Mutating a minibinder against a Fido domain protein

The target is a Fido domain-containing protein from Cellulomonas uda.

Target sequence: MWLQHGPLSRRVRGLYIRDAGALDSALARPASVVWGDEAYEGIHMKGAALLDGINRSRPLLDGNRRLSWTMVDAFYSLNDLRLTVEPDQGDEFVRAVGGENIDLEKIATWLEAHSSPSSEATG

Starting binder sequence: MKERIKKAFKIYRRTGSKKAVIRAFREEFAKAKSEDEFLLLFSFGALGAGESGMTVEEMENLL

This is the structural model for those sequences.
């Protein structure tokens, strides 16, 4: 089994890349275009594709659930959104994504229901 | 952190030059003090890399 440690991943406990190609593929999903159309339309479908891609392909030796959640959180932050779930709910849902046949639309619906605009907006 | 990394990858996508990304990573890496901050930097970097056709290995090699 091949483990990859770079300067950044070395600073984070448990961030051991087992399959770099799988990780790269999952990270490319939100921007994917097919026949001139976005493969995943809208922020919540893009977030779902990201979460699903990491949890199903399991690019890390361990910690794929934590990584997928953190990636979606960061992705939402870049789009002026924040996740509003409690830690237990987040972990429970991510576990279901990795172990069950949950389609992307259901993942996107859940993410939308558990996100809100960033609180940095002024009135 | 977020805005610096986002802007740097926008410049990379526009120009093909990695200079802005290298500078932004180096600065944010030097500022980070906790595991959470390093994980955030990794996450923002990885997302920018994925959008820009850069692999995570290439991204980490910028440091």
């Amino acid at each position: 089994m091949w483990l990859q440690h770079g300067p950044l991943s070395r600073r984070v406990r448990g961030l051991y890349i087992r399959d770099a190609g799988a990780l790269d593929s999952a990270l490319a999903r939100p921007a994917s275009v097919v026949w001139g159309d976005e493969a995943y339309e809208g922020i919540h479908m893009k977030g779902a594709a990201l979460l699903d891609g990491i949890n199903r392909s399991r690019p890390l030796l361990d910690g794929n659930r934590r990584l997928s959640w953190t990636m979606v959180d960061a992705f939402y932050s870049l789009n002026d959104l924040r996740l509003t779930v409690e830690p237990d709910q987040g972990d429970e849902f991510v576990r279901a994504v990795g172990g069950e046949n949950i389609d992307l639309e259901k993942i996107a619906t859940w993410l939308e229901a558990h996100s809100s605009p960033s609180s940095e907006a002024t009135g | 952190m977020k805005e610096r990394i986002k802007k740097a990858f926008k410049i990379y996508r526009r120009t093909g030059s990695k200079k802005a990304v290298i500078r932004a990573f180096r600065e944010e890496f030097a500022k980070a003090k906790s595991e959470d901050e390093f994980l955030l930097l990794f996450s923002f970097g990885a997302l920018g890399a994925g959008e820009s056709g850069m692999t995570v290995e290439e991204m980490e090699n910028l440091l």

All the structures and binding effects described here are predicted by computation, and none has been measured.

Q: Will the target be bound less tightly after the binder mutation L47Y?

A: Yes, far less tightly, according to the prediction. In the parent sequence, the best design so far, L47 extends from the binder's third helix into a hydrophobic patch formed by target L50, M71, A74, F75 and L78. Tyrosine keeps only F75 and L78, and the binder shifts position. Its rigid ring and polar hydroxyl probably suit this patch poorly, and leucine stays.

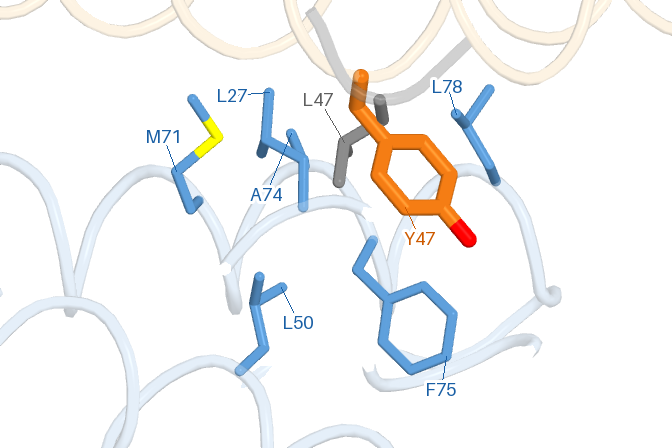
L47Y near target L50, M71, A74, F75 and L78, with the old side chain in gray, the new one in orange and target residues in blue. In every panel, a dashed line is a polar contact in that particular model; some don't hold up in repeat predictions, and the text doesn't count them.

Q: Is predicted binding to the target diminished in the E35Q variant?

A: No, it is essentially undiminished. E35, also in the third helix, rests against target V12 and R13 and hydrogen bonds to that arginine's backbone. Glutamine only grazes them, but the binder moves and its L40 meets target T70 and A74, which may compensate. With no net gain, the parent sequence stands.

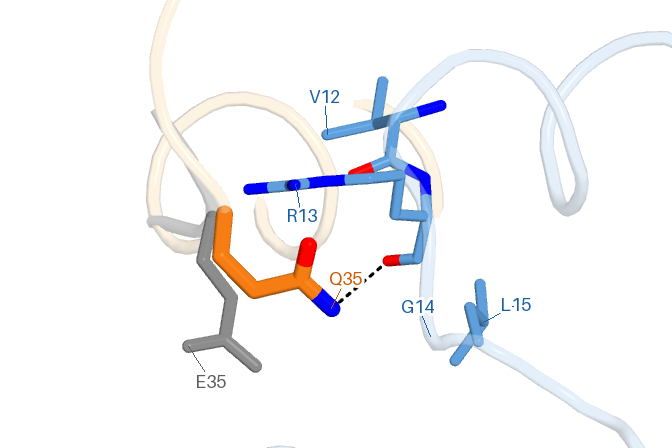
E35Q near target V12 and R13, with the old binder laid onto the new pose.

Q: Give me a call on L47K: keep, cut, or indifferent?

A: Cut; predicted binding worsens. Lysine still reaches target L50 and F75 but gives up leucine's contacts with M71, A74 and L78. Burying a charge among nonpolar side chains is costly, which likely adds to the penalty of the lost packing.

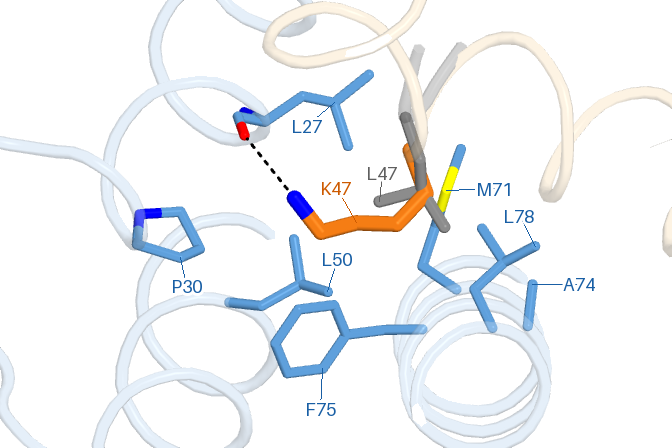
L47K with target L50, M71, A74, F75 and L78.

Q: True or false: F42L makes the design a weaker binder of the target.

A: True, it is predicted to become weaker. From the third helix, F42 spans target L8 and L15 on a loop and L67 and M71 on a helix. Leucine keeps L8 and L15 and adds L3, but loses the helix residues as the binding pose changes. The smaller side chain seems unable to bridge both surfaces, so phenylalanine stays.

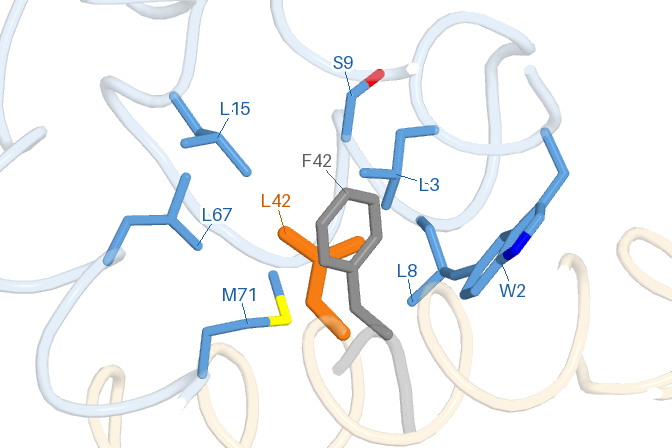
F42L with target L3, L8, L15, L67 and M71.

Q: Will the target be bound less tightly after F42Y?

A: No, about equally tightly in the model. Tyrosine retains target L8, L67 and M71 and trades L15 for L3. Set beside the leucine result, this suggests that the position needs the reach of an aromatic ring. The hydroxyl brings no advantage and is not adopted.

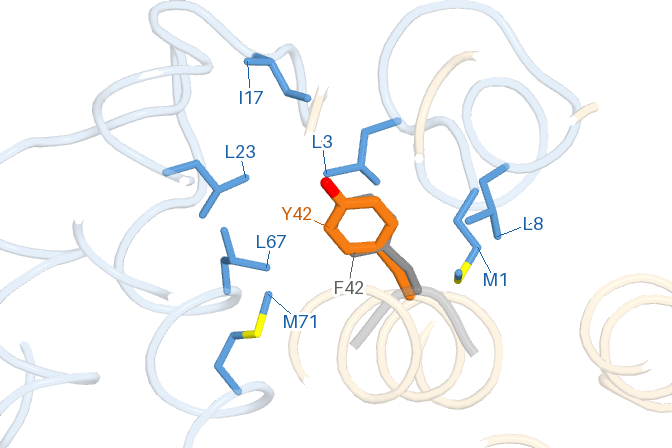
F42Y with target L3, L8, L67 and M71.

Q: Is binding to the target diminished in the E57D variant?

A: No, computed binding is much the same. E57, in the binder's fourth helix, has no stable contact with the target, and aspartate merely brushes target A20. Shortening a peripheral side chain while keeping its charge appears to matter little, and the parent sequence is unchanged.

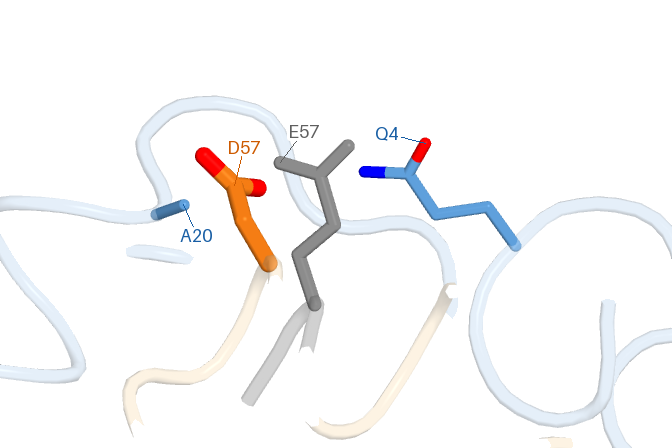
E57D near target Q4 and A20.

Q: What is the call on F38Q: keep, cut, or indifferent?

A: Indifferent; predicted binding is flat. F38, in the third helix, lies against target L8 and R11, whereas glutamine only skims R11 and V12. Binder L40 again picks up target T70 and A74. The ring's contacts appear dispensable, though removing them gains nothing.

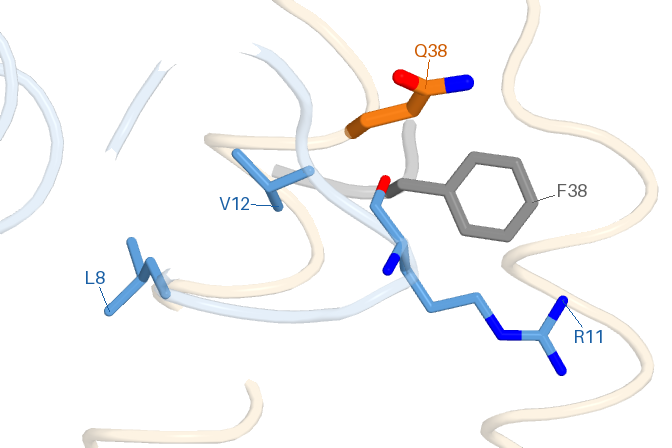
F38Q with target L8, R11 and V12.

Q: True or false: E35D weakens binding to the target.

A: True, the model has it binding more weakly. Aspartate loses glutamate's packing on target V12 and R13 and its backbone hydrogen bond, leaving only faint contact there and with R11 and R66. Glutamine lost the same interactions without harm, so they cannot be the whole explanation. Side chain length, or aspartate's poorer fit in a helix, may matter more than charge. E35 stays.

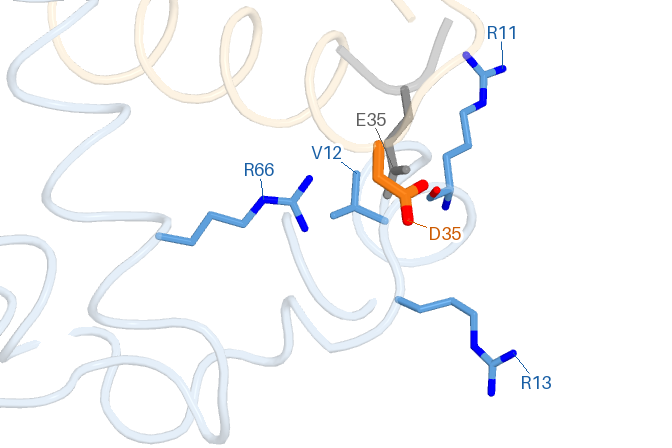
E35D with target R11, V12, R13 and R66.

Q: Will the target be bound less tightly after L63Q?

A: Yes, it is predicted to be bound less tightly. L63, the binder's last residue, sits against target P7 and L8, while glutamine finds no lasting partner. Losing this small hydrophobic anchor is a plausible cause, although contacts also rearrange along the binder's first helix. The mutation is dropped.

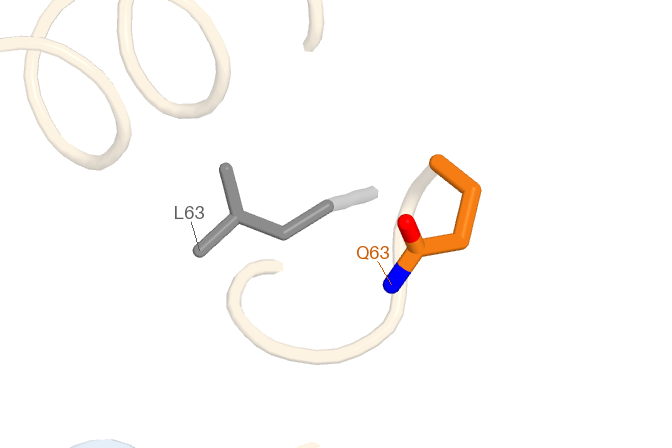
L63Q, with the old binder laid onto the new pose and no target residue close enough to be drawn.

Q: Is binding to the target diminished in the K6W variant?

A: No, it is predicted to hold about level. K6, in the first helix, packs against target L78 and hydrogen bonds to its backbone. Tryptophan keeps the packing without the bond, which suggests that the bond is not essential. The added bulk offers no benefit, so lysine remains.

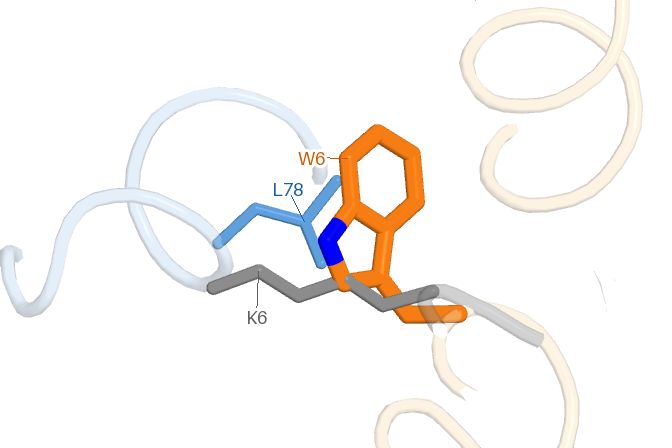
K6W beside target L78.

Q: Keep, cut, or indifferent: where does F38K land?

A: Indifferent; modelled binding hardly moves. Like glutamine, lysine gives up the ring's packing on target L8 and R11 and makes only glancing contact with R11 and V12. Even a positive charge near that arginine is tolerated, perhaps because a flexible side chain can turn toward solvent. The parent sequence carries on.

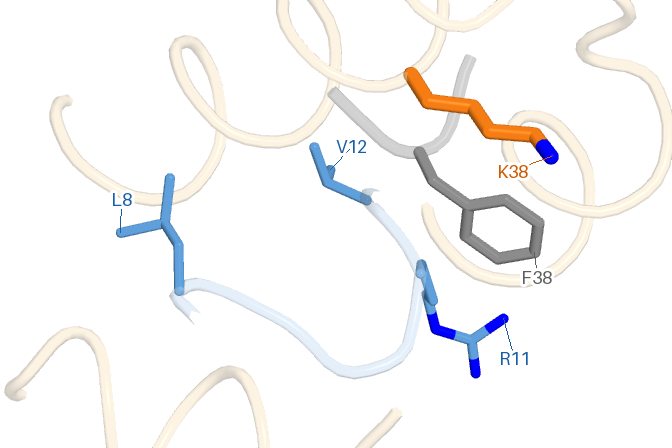
F38K with target L8, R11 and V12.

Q: True or false: F38Y makes the design a weaker binder.

A: False; its predicted binding barely shifts. Tyrosine still lies against target R11 and adds a hydrogen bond to it, while losing L8. A hydrogen bond that competes with water often yields little, which may be the case here. Phenylalanine is retained.

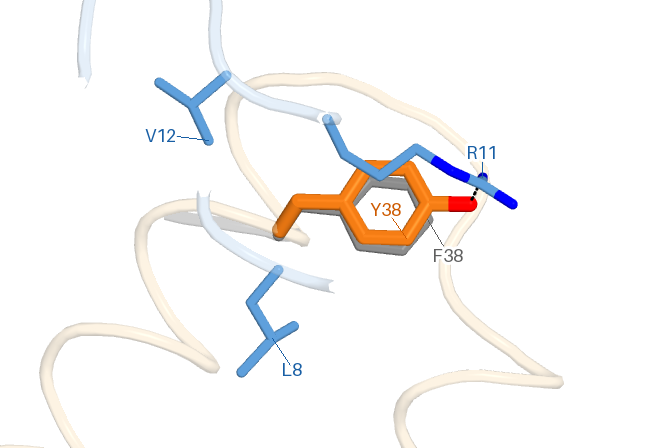
F38Y with target L8, R11 and V12.

Q: Will the target be bound less tightly after L47F?

A: Yes, the prediction is for looser binding. Phenylalanine keeps target L50, M71, A74 and F75 and exchanges L78 for L27, but the binder shifts its seat. Hydrophobicity alone is evidently not enough. Taken with tyrosine and lysine, this points to a patch that prefers leucine's size and branched, nonpolar shape, and L47 stays.

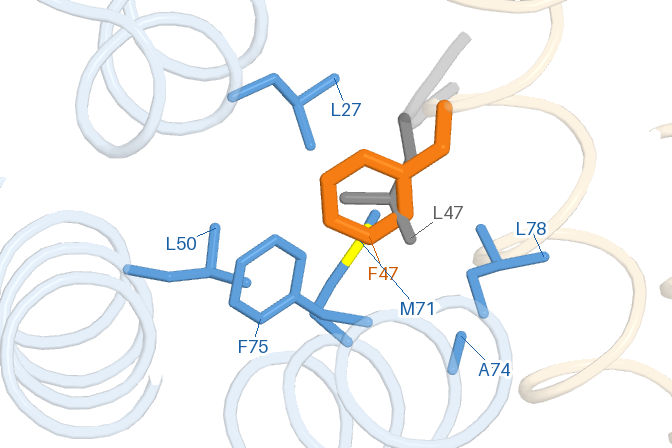
L47F with target L27, L50, M71, A74, F75 and L78.

Q: Is binding to the target diminished in the G45M variant?

A: No; predicted binding is enhanced. Neither glycine nor methionine at this third-helix position makes sustained contact with the target, so direct contacts do not explain the gain. Elsewhere, binder F9 comes to rest on target L78 and binder K2 forms a salt bridge with target D73, but both also appear in designs that do not improve. Methionine may steady the helix, which glycine tends to loosen, or fill space within the binder. G45M joins the parent sequence.

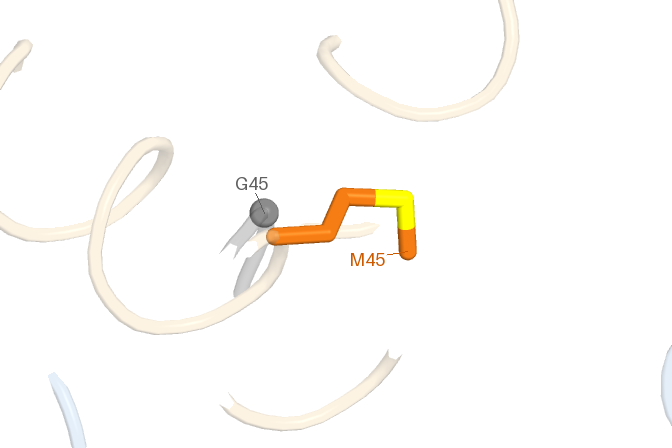
G45M, with no target residue close enough to be drawn.

Q: Give me a call on V56L: keep, cut, or indifferent?

A: Indifferent; computed binding stays level with the new parent sequence. V56, in the fourth helix, touches target L23, and its backbone hydrogen bonds to target D24. Leucine preserves both interactions and extends to L27. There seems to be room for either aliphatic side chain, and valine stays.

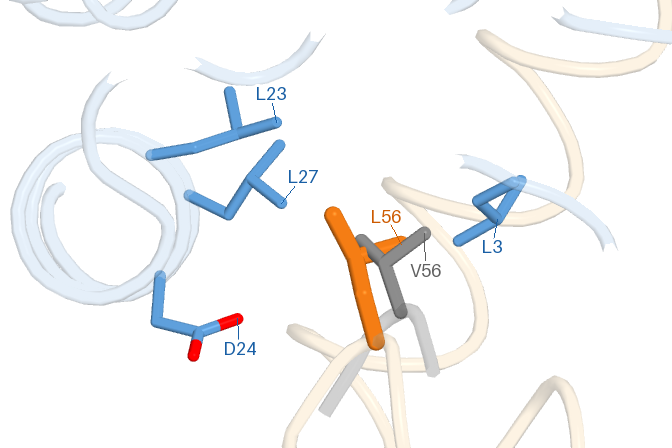
V56L with target L23, D24 and L27.

Q: True or false: A46L makes the design a weaker binder of the target.

A: True, weaker binding is predicted. In the parent sequence, A46 in the third helix contacts only target L27. Leucine adds L23, L67 and M71, which sounds attractive, but neighboring binder side chains already cover this region. It probably crowds a spot where alanine lets the helix lie close, and the mutation is discarded.

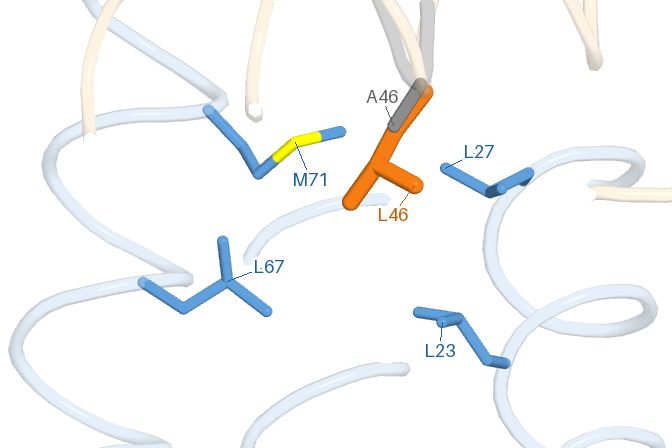
A46L with target L23, L27, L67 and M71.

Q: Will the target be bound less tightly after F38Y, now that the parent sequence carries G45M?

A: No, the model gives about equally tight binding. In this background F38 leans on target V12, and tyrosine keeps that contact while adding R11. Position 38 again looks permissive, and phenylalanine remains.

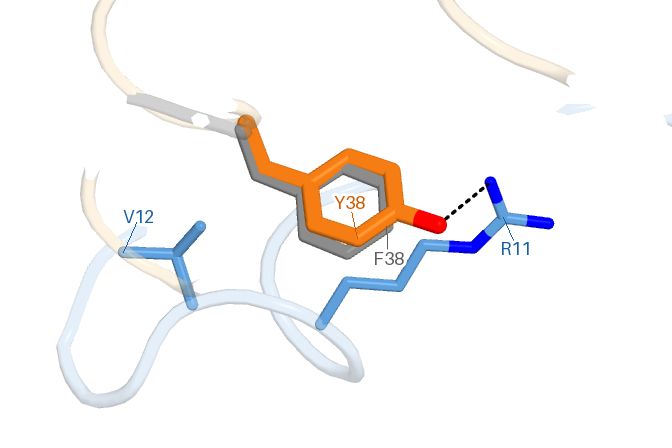
F38Y in the G45M background, with target R11 and V12.

Q: Is binding to the target diminished in the G50Q variant?

A: No; it is enhanced in the prediction. Binder G50, in the third helix, scarcely reaches target L27, whereas glutamine settles against both L27 and A28. Its methylene groups can cover nonpolar surface while its amide can remain exposed to water. That packing, perhaps helped by replacing another helical glycine, is the likely source of the gain. G50Q is carried forward alongside G45M.

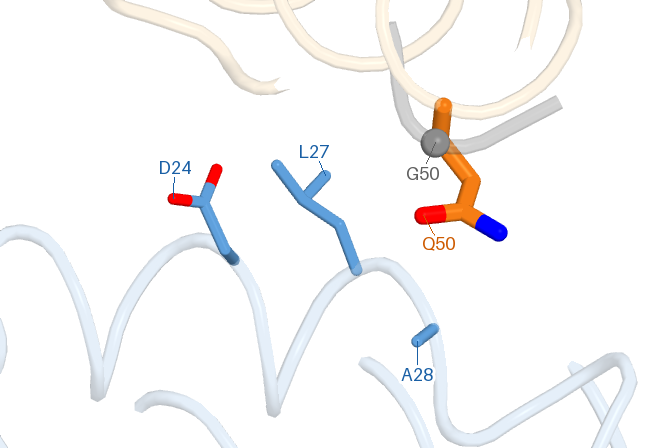
G50Q with target D24, L27 and A28.

Q: What is the call on F9I: keep, cut, or indifferent?

A: Cut; predicted binding worsens. Both side chains contact target L78 from the first helix, so the reason is not obvious at position 9 itself. With isoleucine, however, binder R13 loses its hydrogen bond to the backbone of target L78, and binder E35 and F38 lose packing on target R13 and L15, respectively. The larger ring may help hold the binder in register, and it stays.

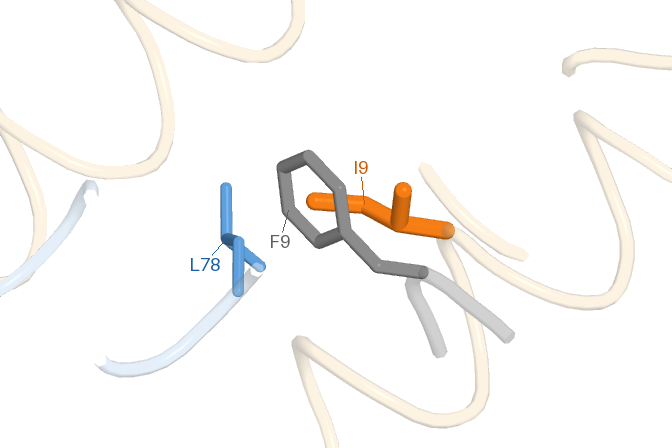
F9I beside target L78.

The best design overall is G45M/G50Q, which is predicted to bind far better than the starting binder and has a confidently modelled interface.

Final binder sequence: MKERIKKAFKIYRRTGSKKAVIRAFREEFAKAKSEDEFLLLFSFMALGAQESGMTVEEMENLL

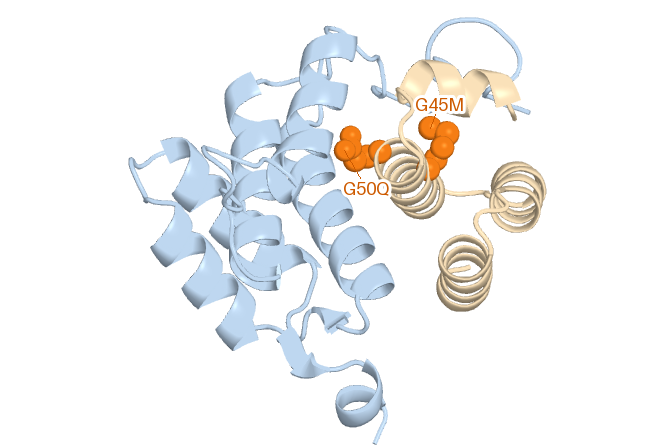
The final complex, with the target in pale blue, the binder in pale orange and the side chains that differ from the start as orange spheres.

For this target, the predictions favor a helix that lays well-fitted nonpolar side chains across a hydrophobic face. They favor leucine at binder position 47, against target M71, A74, F75 and L78, and an aromatic ring at 42, which in the final design meets target L15, I17, L23 and L67. Binder L39, L40, S43 and F44, none of them varied here, extend that surface along the target helix from R66 to L78. Alanine suits position 46, methionine is preferred to glycine at 45, and glutamine at 50 adds packing on target L27 and A28.

Around that core, the predictions favor phenylalanine at binder position 9, glutamate or glutamine at 35, and valine or leucine at 56. Leucine also does better than glutamine at 63 in the starting binder, although it is not among the final contacts. In the final model, binder E35 and D36 form salt bridges with target R66, and binder K2 with target D73. Positions 6, 38 and 57 accept the substitutions tried. The changes to avoid, by these predictions, are a ring or a lysine at 47, extra bulk at 46, and smaller side chains at 9, 35 and 42.